# Reading a nanobody interface on UDP-glucose 6-dehydrogenase

The surface this nanobody covers is a largely hydrophobic patch of strands and neighbouring helices, on a portion of bacterial UDP-glucose 6-dehydrogenase.

Target sequence: MKVCVIGTGYVGLVSGVCFAEIGNTVFCVDKDKDKIKLLKAGKVPIFEEGLVELIKKDIKNGNLVFNSDTGNAIKKSEIIFIGEA

Starting nanobody: QVQLVESGGGLVQPGGSLRLSCAASGFTSSNYFMGWFRQDPGKEREFVAALGSSGDSTAYADSVKGRFTISRDNAKNTLYLQMNNPKPEDTAVYYCARTGPGGFLSPGGGNGYWGQGTQVTVSS

Computed backbone of the complex, before any changes:
């Protein structure tokens, strides 16, 4: 499925990676363009054991996409998940 | 009980304007991600606009950017869609939506709270 995860804090990143690992195409979006630029480069702003490796793997496989264009991601997606706690 | 009631639909000429309202009850609208979707007969619901909790985040479909504005009046617990310069392709039933339990919204059905819809017809 195509899933839009809104927010790239702890909940959004962990949930987005989990969705990608089970076989979904995940668009993780955040209005903060600088944060999205870092995430695209595999630079994760939170510590969680193993998360960076999974993010890099899922980016490489095309199952995890970071973007700042929230409207486009929502339009593409079959499910929208709010990753803000 | 969560309820969403859309109003303000009708017939509008191209280049005119129309404002849709979504009266929310059973929850405080500023605590939730909310949005407008639209649907032609036989098609899936299409994203139009969304407003994040607290009102600081907006998102728009490319097809409506610069013409439509989403907003919220917290005192009235009401979400709005201001439709400026509508085009015939904007003709649809417009639905107000809120995320459901767990923070999920599925435009195709199954998750989320949805209103009954309000018809907007833009004359050609």
């Amino acid at each position: 499925m195509k899933v839009c995860v809104i927010g790239t804090g702890y909940v959004g990143l962990v949930s987005g990676v989990c969705f990608a690992e089970i076989g979904n195409t995940v668009f993780c979006v955040d209005k903060d363009k600088d944060k999205i630029k870092l995430l695209k480069a595999g630079k994760v702003p939170i510590f969680e054991e193993g998360l960076v490796e999974l993010i890099k793997k899922d980016i490489k496989n095309g199952n995890l996409v970071f973007n700042s264009d929230t409207g486009n991601a929502i339009k593409k997606s079959e499910i929208i998940f709010i990753g803000e706690a | 009980q969560v309820q969403l009631v859309e109003s303000g639909g009708g017939l509008v000429q191209p280049g005119g304007s129309l404002r849709l309202s979504c009266a929310a009850s059973g929850f405080t609208s500023s605590n939730y991600f909310m949005g407008w979707f639209r649907q032609d007969p036989g098609k899936e619901r299409e994203f139009v606009a969304a407003l994040g909790s607290s009102g600081d985040s907006t998102a728009y479909a490319d097809s409506v950017k610069g013409r439509f504005t989403i907003s919220r009046d917290n005192a009235k617990n009401t979400l709005y869609l201001q439709m400026n310069n509508p085009k015939p392709e904007d003709t649809a039933v417009y639905y107000c939506a809120r995320t459901g339990p767990g923070g999920f919204l599925s435009p195709g059905g199954g998750n989320g709270y949805w209103g009954q819809g309000t018809q907007v017809t833009v004359s050609s």

All structures here are computer-generated, and the binding effects are predicted from them rather than measured.

Each mutant makes one swap in the nanobody and is compared with the parent sequence, meaning the best design so far. Residues are numbered sequentially along each chain, not by an antibody scheme. CDR1, CDR2 and CDR3 are the nanobody's variable loops.

## Leu105Lys

What verdict would you give Leu105Lys, in CDR3, for binding the target?

Result: Unfavourable; predicted binding drops sharply. Leucine rests against target Ile80, and their backbones share a hydrogen bond. With lysine, the model finds no reliable binding pose, possibly because a charge is costly to bury beside isoleucine.

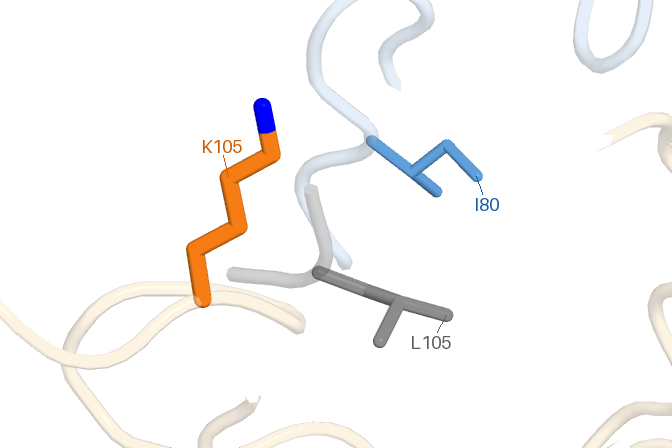
Leu105Lys laid onto the parent's pose near target Ile80, with the old side chain gray, the new one orange and the target's residues blue. These views use one predicted model apiece and draw its polar contacts as dashes; the discussion ignores those that don't recur across predictions.

## Pro107Arg

Would the CDR3 mutant Pro107Arg be preferred over the parent sequence?

Result: No, the parent is predicted to bind far better. Proline also lies against target Ile80, whereas the arginine mutant cannot be placed with confidence. A long, charged side chain may be a poor substitute for that compact, nonpolar ring.

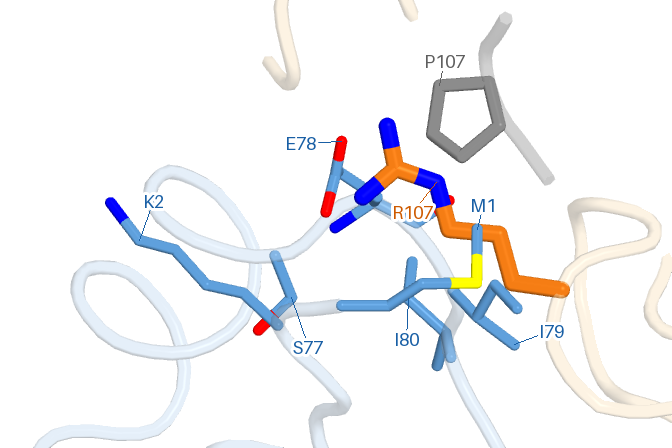
Pro107Arg laid onto the parent's pose, with target residues including Ser77, Glu78, Ile79 and Ile80.

## Ala50Glu

What does Ala50Glu, in CDR2, do to the interaction?

Result: It greatly loosens the modelled interaction. Alanine just grazes target Ile74, and glutamate leaves the binding pose uncertain. There is probably little room or water here for a carboxylate.

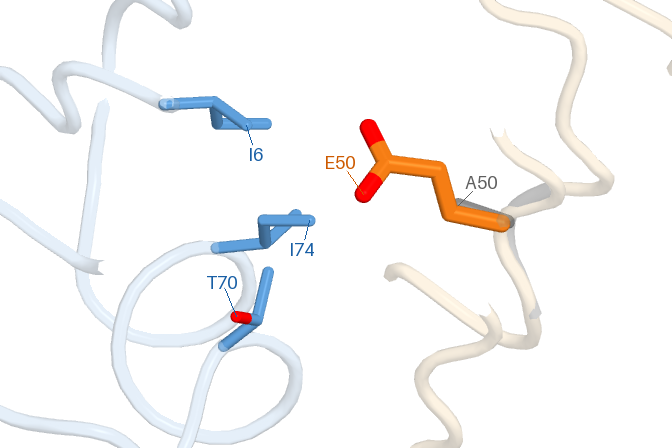
Ala50Glu laid onto the parent's pose, with target Ile6, Thr70 and Ile74.

## Leu105Ile

Does Leu105Ile make this a better or a worse binder?

Result: A far worse binder, by prediction. Leucine's packing and backbone bond with target Ile80 give way to a complex with no dependable arrangement. Isoleucine is also hydrophobic but branches closer to the backbone, which suggests that shape matters here.

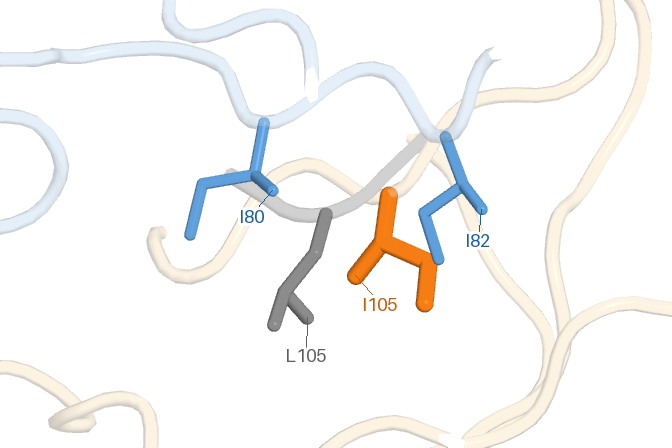
Leu105Ile beside target Ile80 and Ile82.

## Gly55Asp

Does Gly55Asp, in CDR2, strengthen binding to the target?

Result: Yes, it strengthens predicted binding. Glycine has no consistent partner, while aspartate forms a salt bridge with Lys31 in a target loop. Pairing these opposite charges is the likely source of the gain. Asp55 joins the parent sequence.

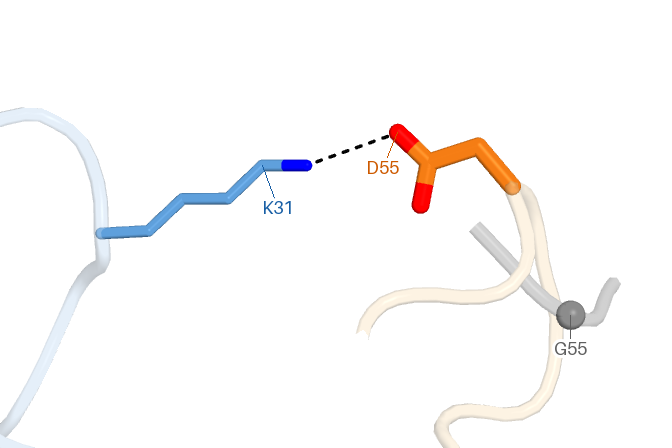
Gly55Asp and target Lys31, with the old binder laid onto the new pose.

## Pro107Gly

Would Pro107Gly be a stronger or a weaker candidate?

Result: Much weaker, the prediction suggests. Proline contacts target Ile80, but no convincing pose emerges with glycine. Removing the ring takes away nonpolar surface and frees the backbone, and either could unsettle CDR3.

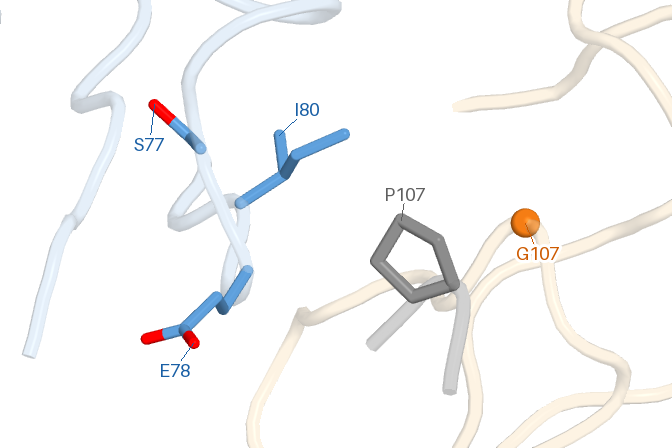
Pro107Gly beside target Ser77, Glu78 and Ile80.

## Ala59Leu

What is your verdict on Ala59Leu, in CDR2?

Result: Unfavourable; computed binding falls a long way. Alanine sits against Thr70 in a target helix. Leucine keeps that contact and also reaches target Ile6, so the contacts alone do not explain the loss. The extra bulk may crowd an already close fit.

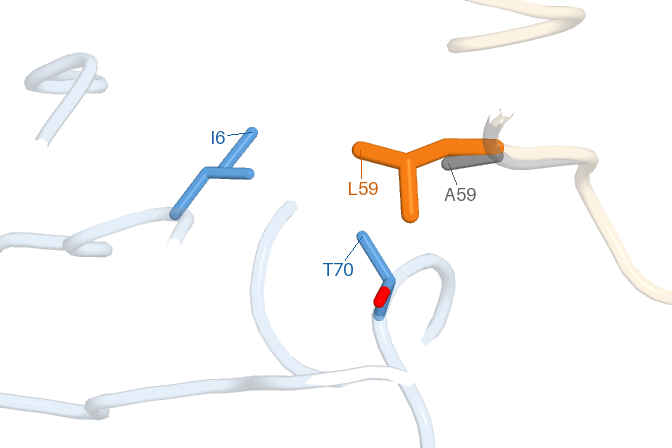
Ala59Leu with target Ile6 and Thr70, the old binder laid onto the new pose.

## Gly52Leu

Would the CDR2 mutant Gly52Leu be preferred over the parent sequence?

Result: Yes, it is expected to bind better. Where glycine makes no lasting contact, leucine leans against Glu84 in a target loop. Binder Asn31 also gains a hydrogen bond to that glutamate's backbone. Leucine plausibly fills vacant space and helps the two surfaces settle together. Leu52 is carried forward alongside Asp55.

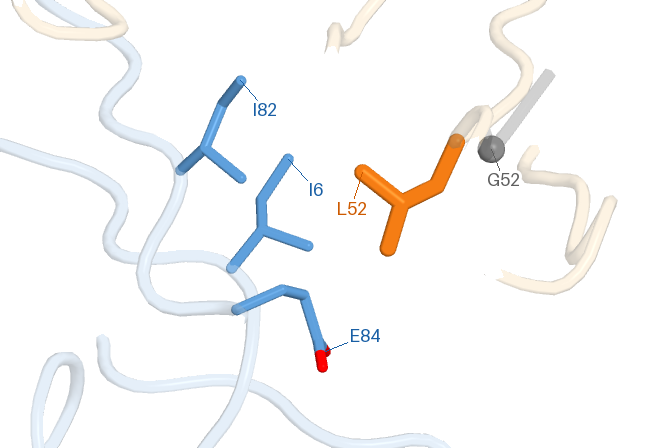
Gly52Leu among target Ile6, Ile82 and Glu84.

## Asn111Glu

What does Asn111Glu, in CDR3, do to the interaction?

Result: Nothing notable; the predicted interaction holds. Neither side chain steadily engages the target, so the new charge apparently has nothing to pair with. The parent sequence keeps Asn111.

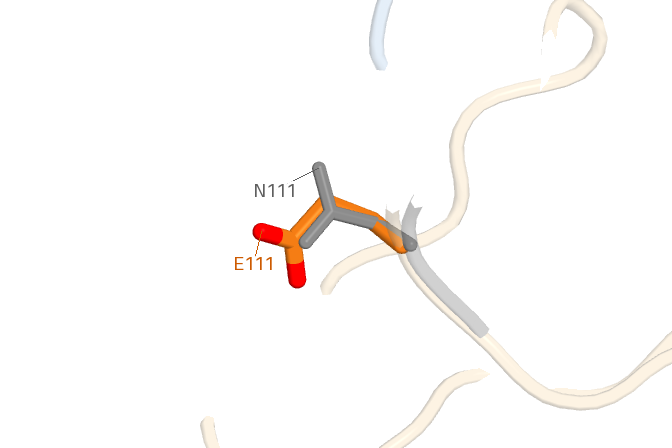
Asn111Glu, with no target residue close enough to draw.

## Thr99Tyr

Could you assess whether Thr99Tyr, in CDR3, makes a better or a worse binder?

Result: A much worse binder in the model. In the current parent, threonine only brushes target Ile82. The tyrosine mutant has no trustworthy pose, perhaps because its aromatic ring needs more space than this site offers.

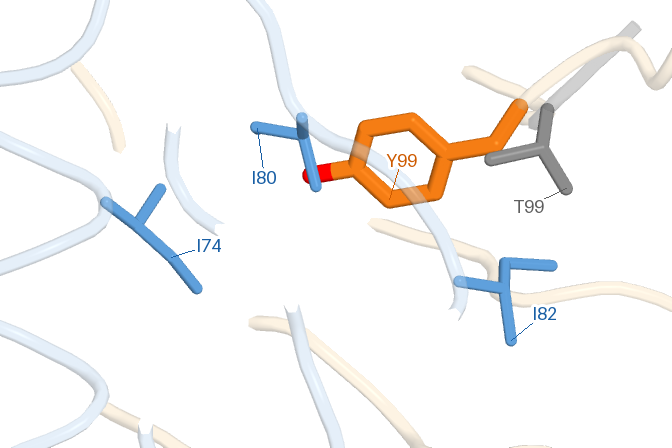
Thr99Tyr laid onto the parent's pose, with target Ile74, Ile80 and Ile82.

## Gly103Val

Does Gly103Val, in CDR3, strengthen binding?

Result: No, predicted binding gets far weaker. Glycine makes a backbone-to-backbone hydrogen bond with Ile82 in a target strand, and with valine the nanobody's placement becomes uncertain. Glycine can adopt backbone angles that strain other residues, and this pairing may benefit from that freedom.

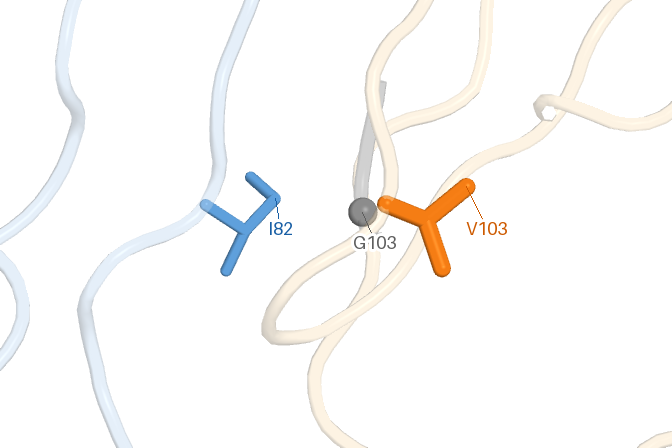
Gly103Val beside target Ile82.

## Gly102Ile

Would the CDR3 mutant Gly102Ile be a stronger or a weaker candidate?

Result: Far weaker, according to the model. Glycine makes only glancing contact with target Phe81. Isoleucine might seem a natural partner for that ring, yet it yields no reliable complex. The loop may need a small or flexible residue here too.

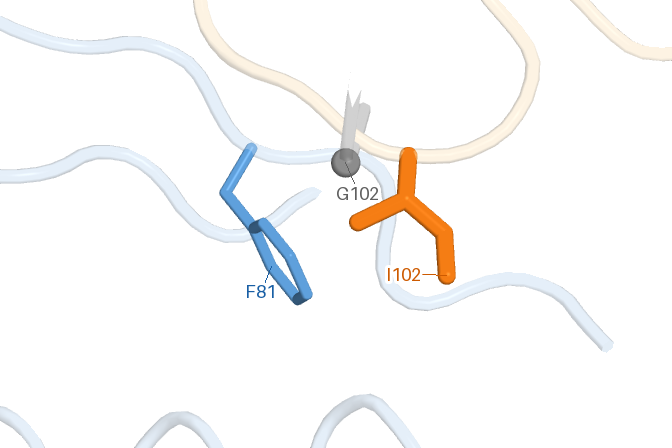
Gly102Ile laid onto the parent's pose near target Phe81.

## Ser54Gly

How would you judge Ser54Gly, in CDR2?

Result: Neutral; predicted binding is about level. Serine's faint contact with target Glu84 disappears. So do binder Asn31's hydrogen bond to that residue and binder Phe33's packing against target Ile80. The contacts do not explain why these losses cost so little. Ser54 stays.

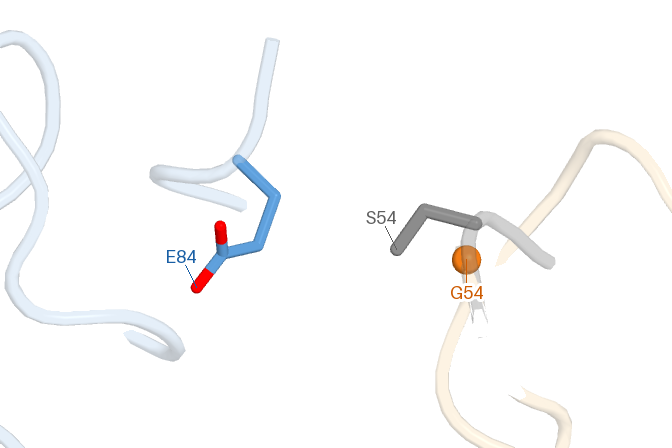
Ser54Gly beside target Glu84.

## Leu105Ile with Leu52 and Asp55

Would Leu105Ile be preferred now that the parent sequence carries Leu52 and Asp55?

Result: No, the parent is still predicted to bind better, though the gap is less severe. This time isoleucine retains both the backbone bond and the packing with target Ile80, and binder Leu52 gains contact with target Ile82. Those contacts do not account for the decline, but a subtler preference for leucine's shape might.

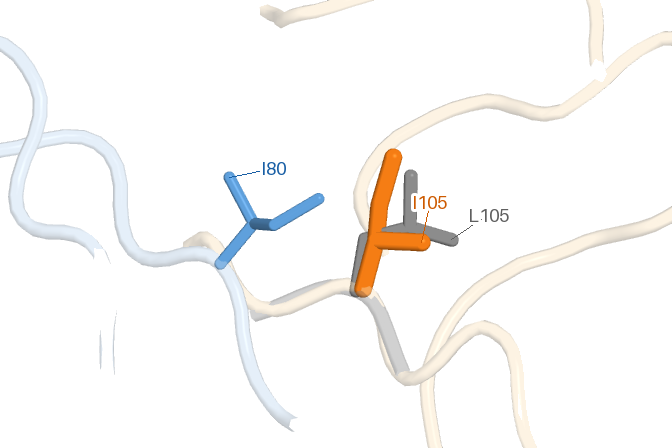
Leu105Ile beside target Ile80.

## Ser106Lys

What does Ser106Lys, in CDR3, do to the interaction?

Result: It loosens the computed interaction a great deal. Serine lightly skims target Glu78 and Ile79. Lysine lies against that isoleucine but forms no salt bridge with the glutamate. The cause is unclear, although a long, charged side chain may fit poorly against the hydrophobic strand.

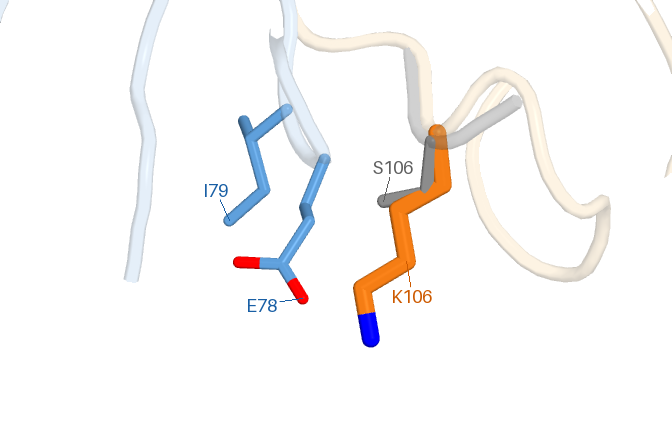
Ser106Lys beside target Glu78 and Ile79.

## Phe104Tyr

Does Phe104Tyr, in CDR3, give a better or a worse binder?

Result: A worse binder, as modelled. Both rings nestle against target Phe19, Ile79 and Phe81, so no lost partner explains the change. Tyrosine adds only a hydroxyl, which probably gives up water without compensation in these oily surroundings.

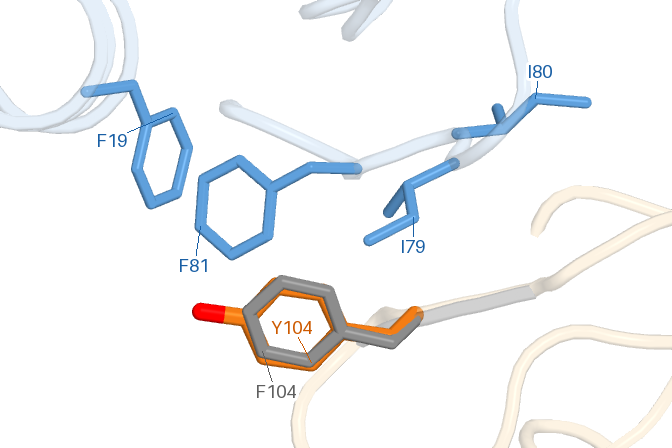
Phe104Tyr among target Phe19, Ile79, Ile80 and Phe81.

## Pro107Ile

Does Pro107Ile strengthen binding to the target?

Result: Yes, computed binding is stronger. Proline's contact with target Ile80 is replaced by packing and a backbone-to-backbone hydrogen bond with target Glu78. Elsewhere, framework Phe37 gains contact with target Ile74, while binder Leu105 stops packing against target Ile80.

Unlike proline, isoleucine has a backbone NH to donate, which may extend the pairing along the target. Arginine and glycine have one too, so the branched, nonpolar side chain, well suited to strands, probably matters as well. Ile107 joins the parent sequence.

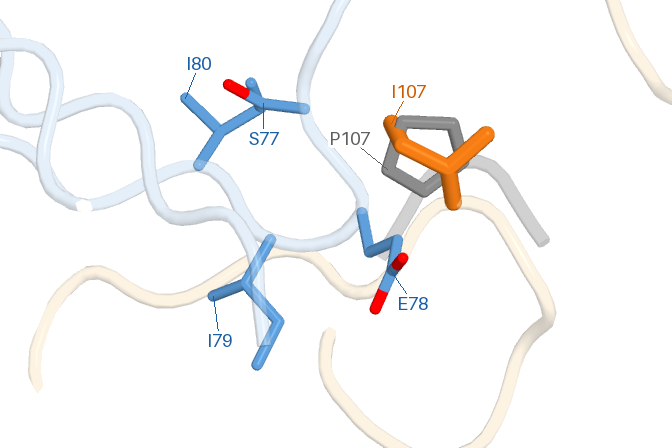
Pro107Ile beside target Ser77, Glu78, Ile79 and Ile80.

## Gly103Trp

Would Gly103Trp be a stronger or a weaker candidate?

Result: Much weaker, by prediction. The backbone bond with target Ile82 survives, tryptophan adds packing against target Phe81 and Ile82, and binder Leu52 also reaches that isoleucine. The added contacts leave the loss unexplained. Together with the valine mutant, this suggests that a bulky side chain here strains the loop.

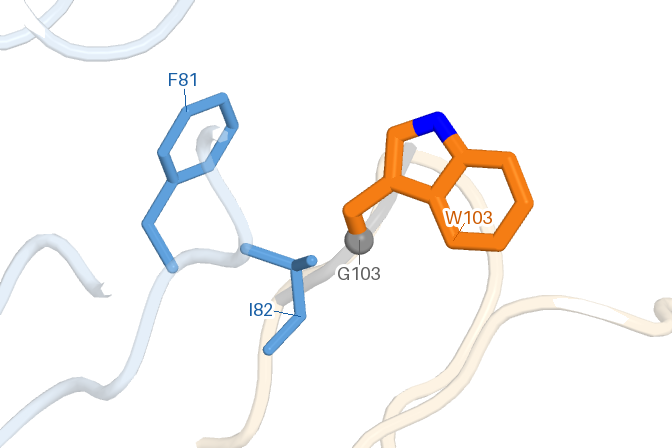
Gly103Trp beside target Phe81 and Ile82.

## Leu105Tyr

What verdict would you give Leu105Tyr?

Result: Unfavourable; expected binding falls steeply. In this parent, leucine holds its backbone bond with target Ile80, whereas tyrosine leaves no well-defined pose. As with lysine and isoleucine, the replacement may lack the shape needed to sit comfortably beside the target strand.

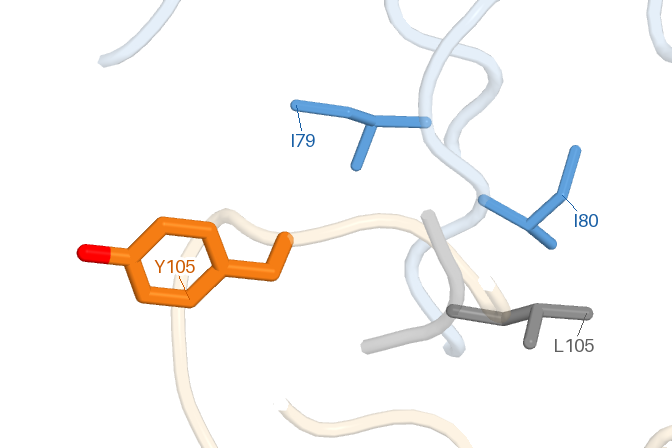
Leu105Tyr laid onto the parent's pose, with target Ile79 and Ile80.

## The resulting design

The overall best design combines Gly52Leu, Gly55Asp and Pro107Ile. It is predicted to bind far better than the start, and its interface is modelled with confidence.

Final nanobody: QVQLVESGGGLVQPGGSLRLSCAASGFTSSNYFMGWFRQDPGKEREFVAALLSSDDSTAYADSVKGRFTISRDNAKNTLYLQMNNPKPEDTAVYYCARTGPGGFLSIGGGNGYWGQGTQVTVSS

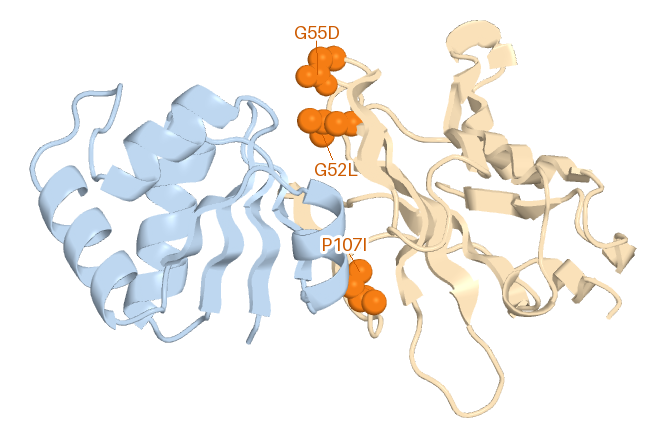
The whole final complex, with the target pale blue, the binder pale orange and the side chains of Leu52, Asp55 and Ile107 as orange spheres.

## What this target wants from a binder

The predictions favour a CDR3 that pairs backbone to backbone with the target: binder Gly103 with target Ile82, Leu105 with target Ile80, and Ile107 with target Glu78. Among the residues tried, they prefer glycine at 102 and 103, leucine at 105, serine at 106 and isoleucine at 107. At 104 they favour phenylalanine's nonpolar ring against target Phe19, Ile79 and Phe81.

Binder Phe33, Phe37 and Phe47, none of them varied, gather around target Ile74. In CDR2, the predictions favour an acidic residue at 55 facing target Lys31, and leucine at 52, which rests on target Ile6 in the final complex. Binder Asn31 and Ser54 hydrogen-bond to target Glu84, though serine appears dispensable in the parent where it is tested.

The predictions argue against extra bulk at binder positions 50, 59, 99, 102 and 103, against charged side chains at 50 and 105 to 107, and against even the conservative swaps tried at 104 and 105. They favour adding a side chain where it has both room and a suitable partner, while preserving the backbone pairing of CDR3.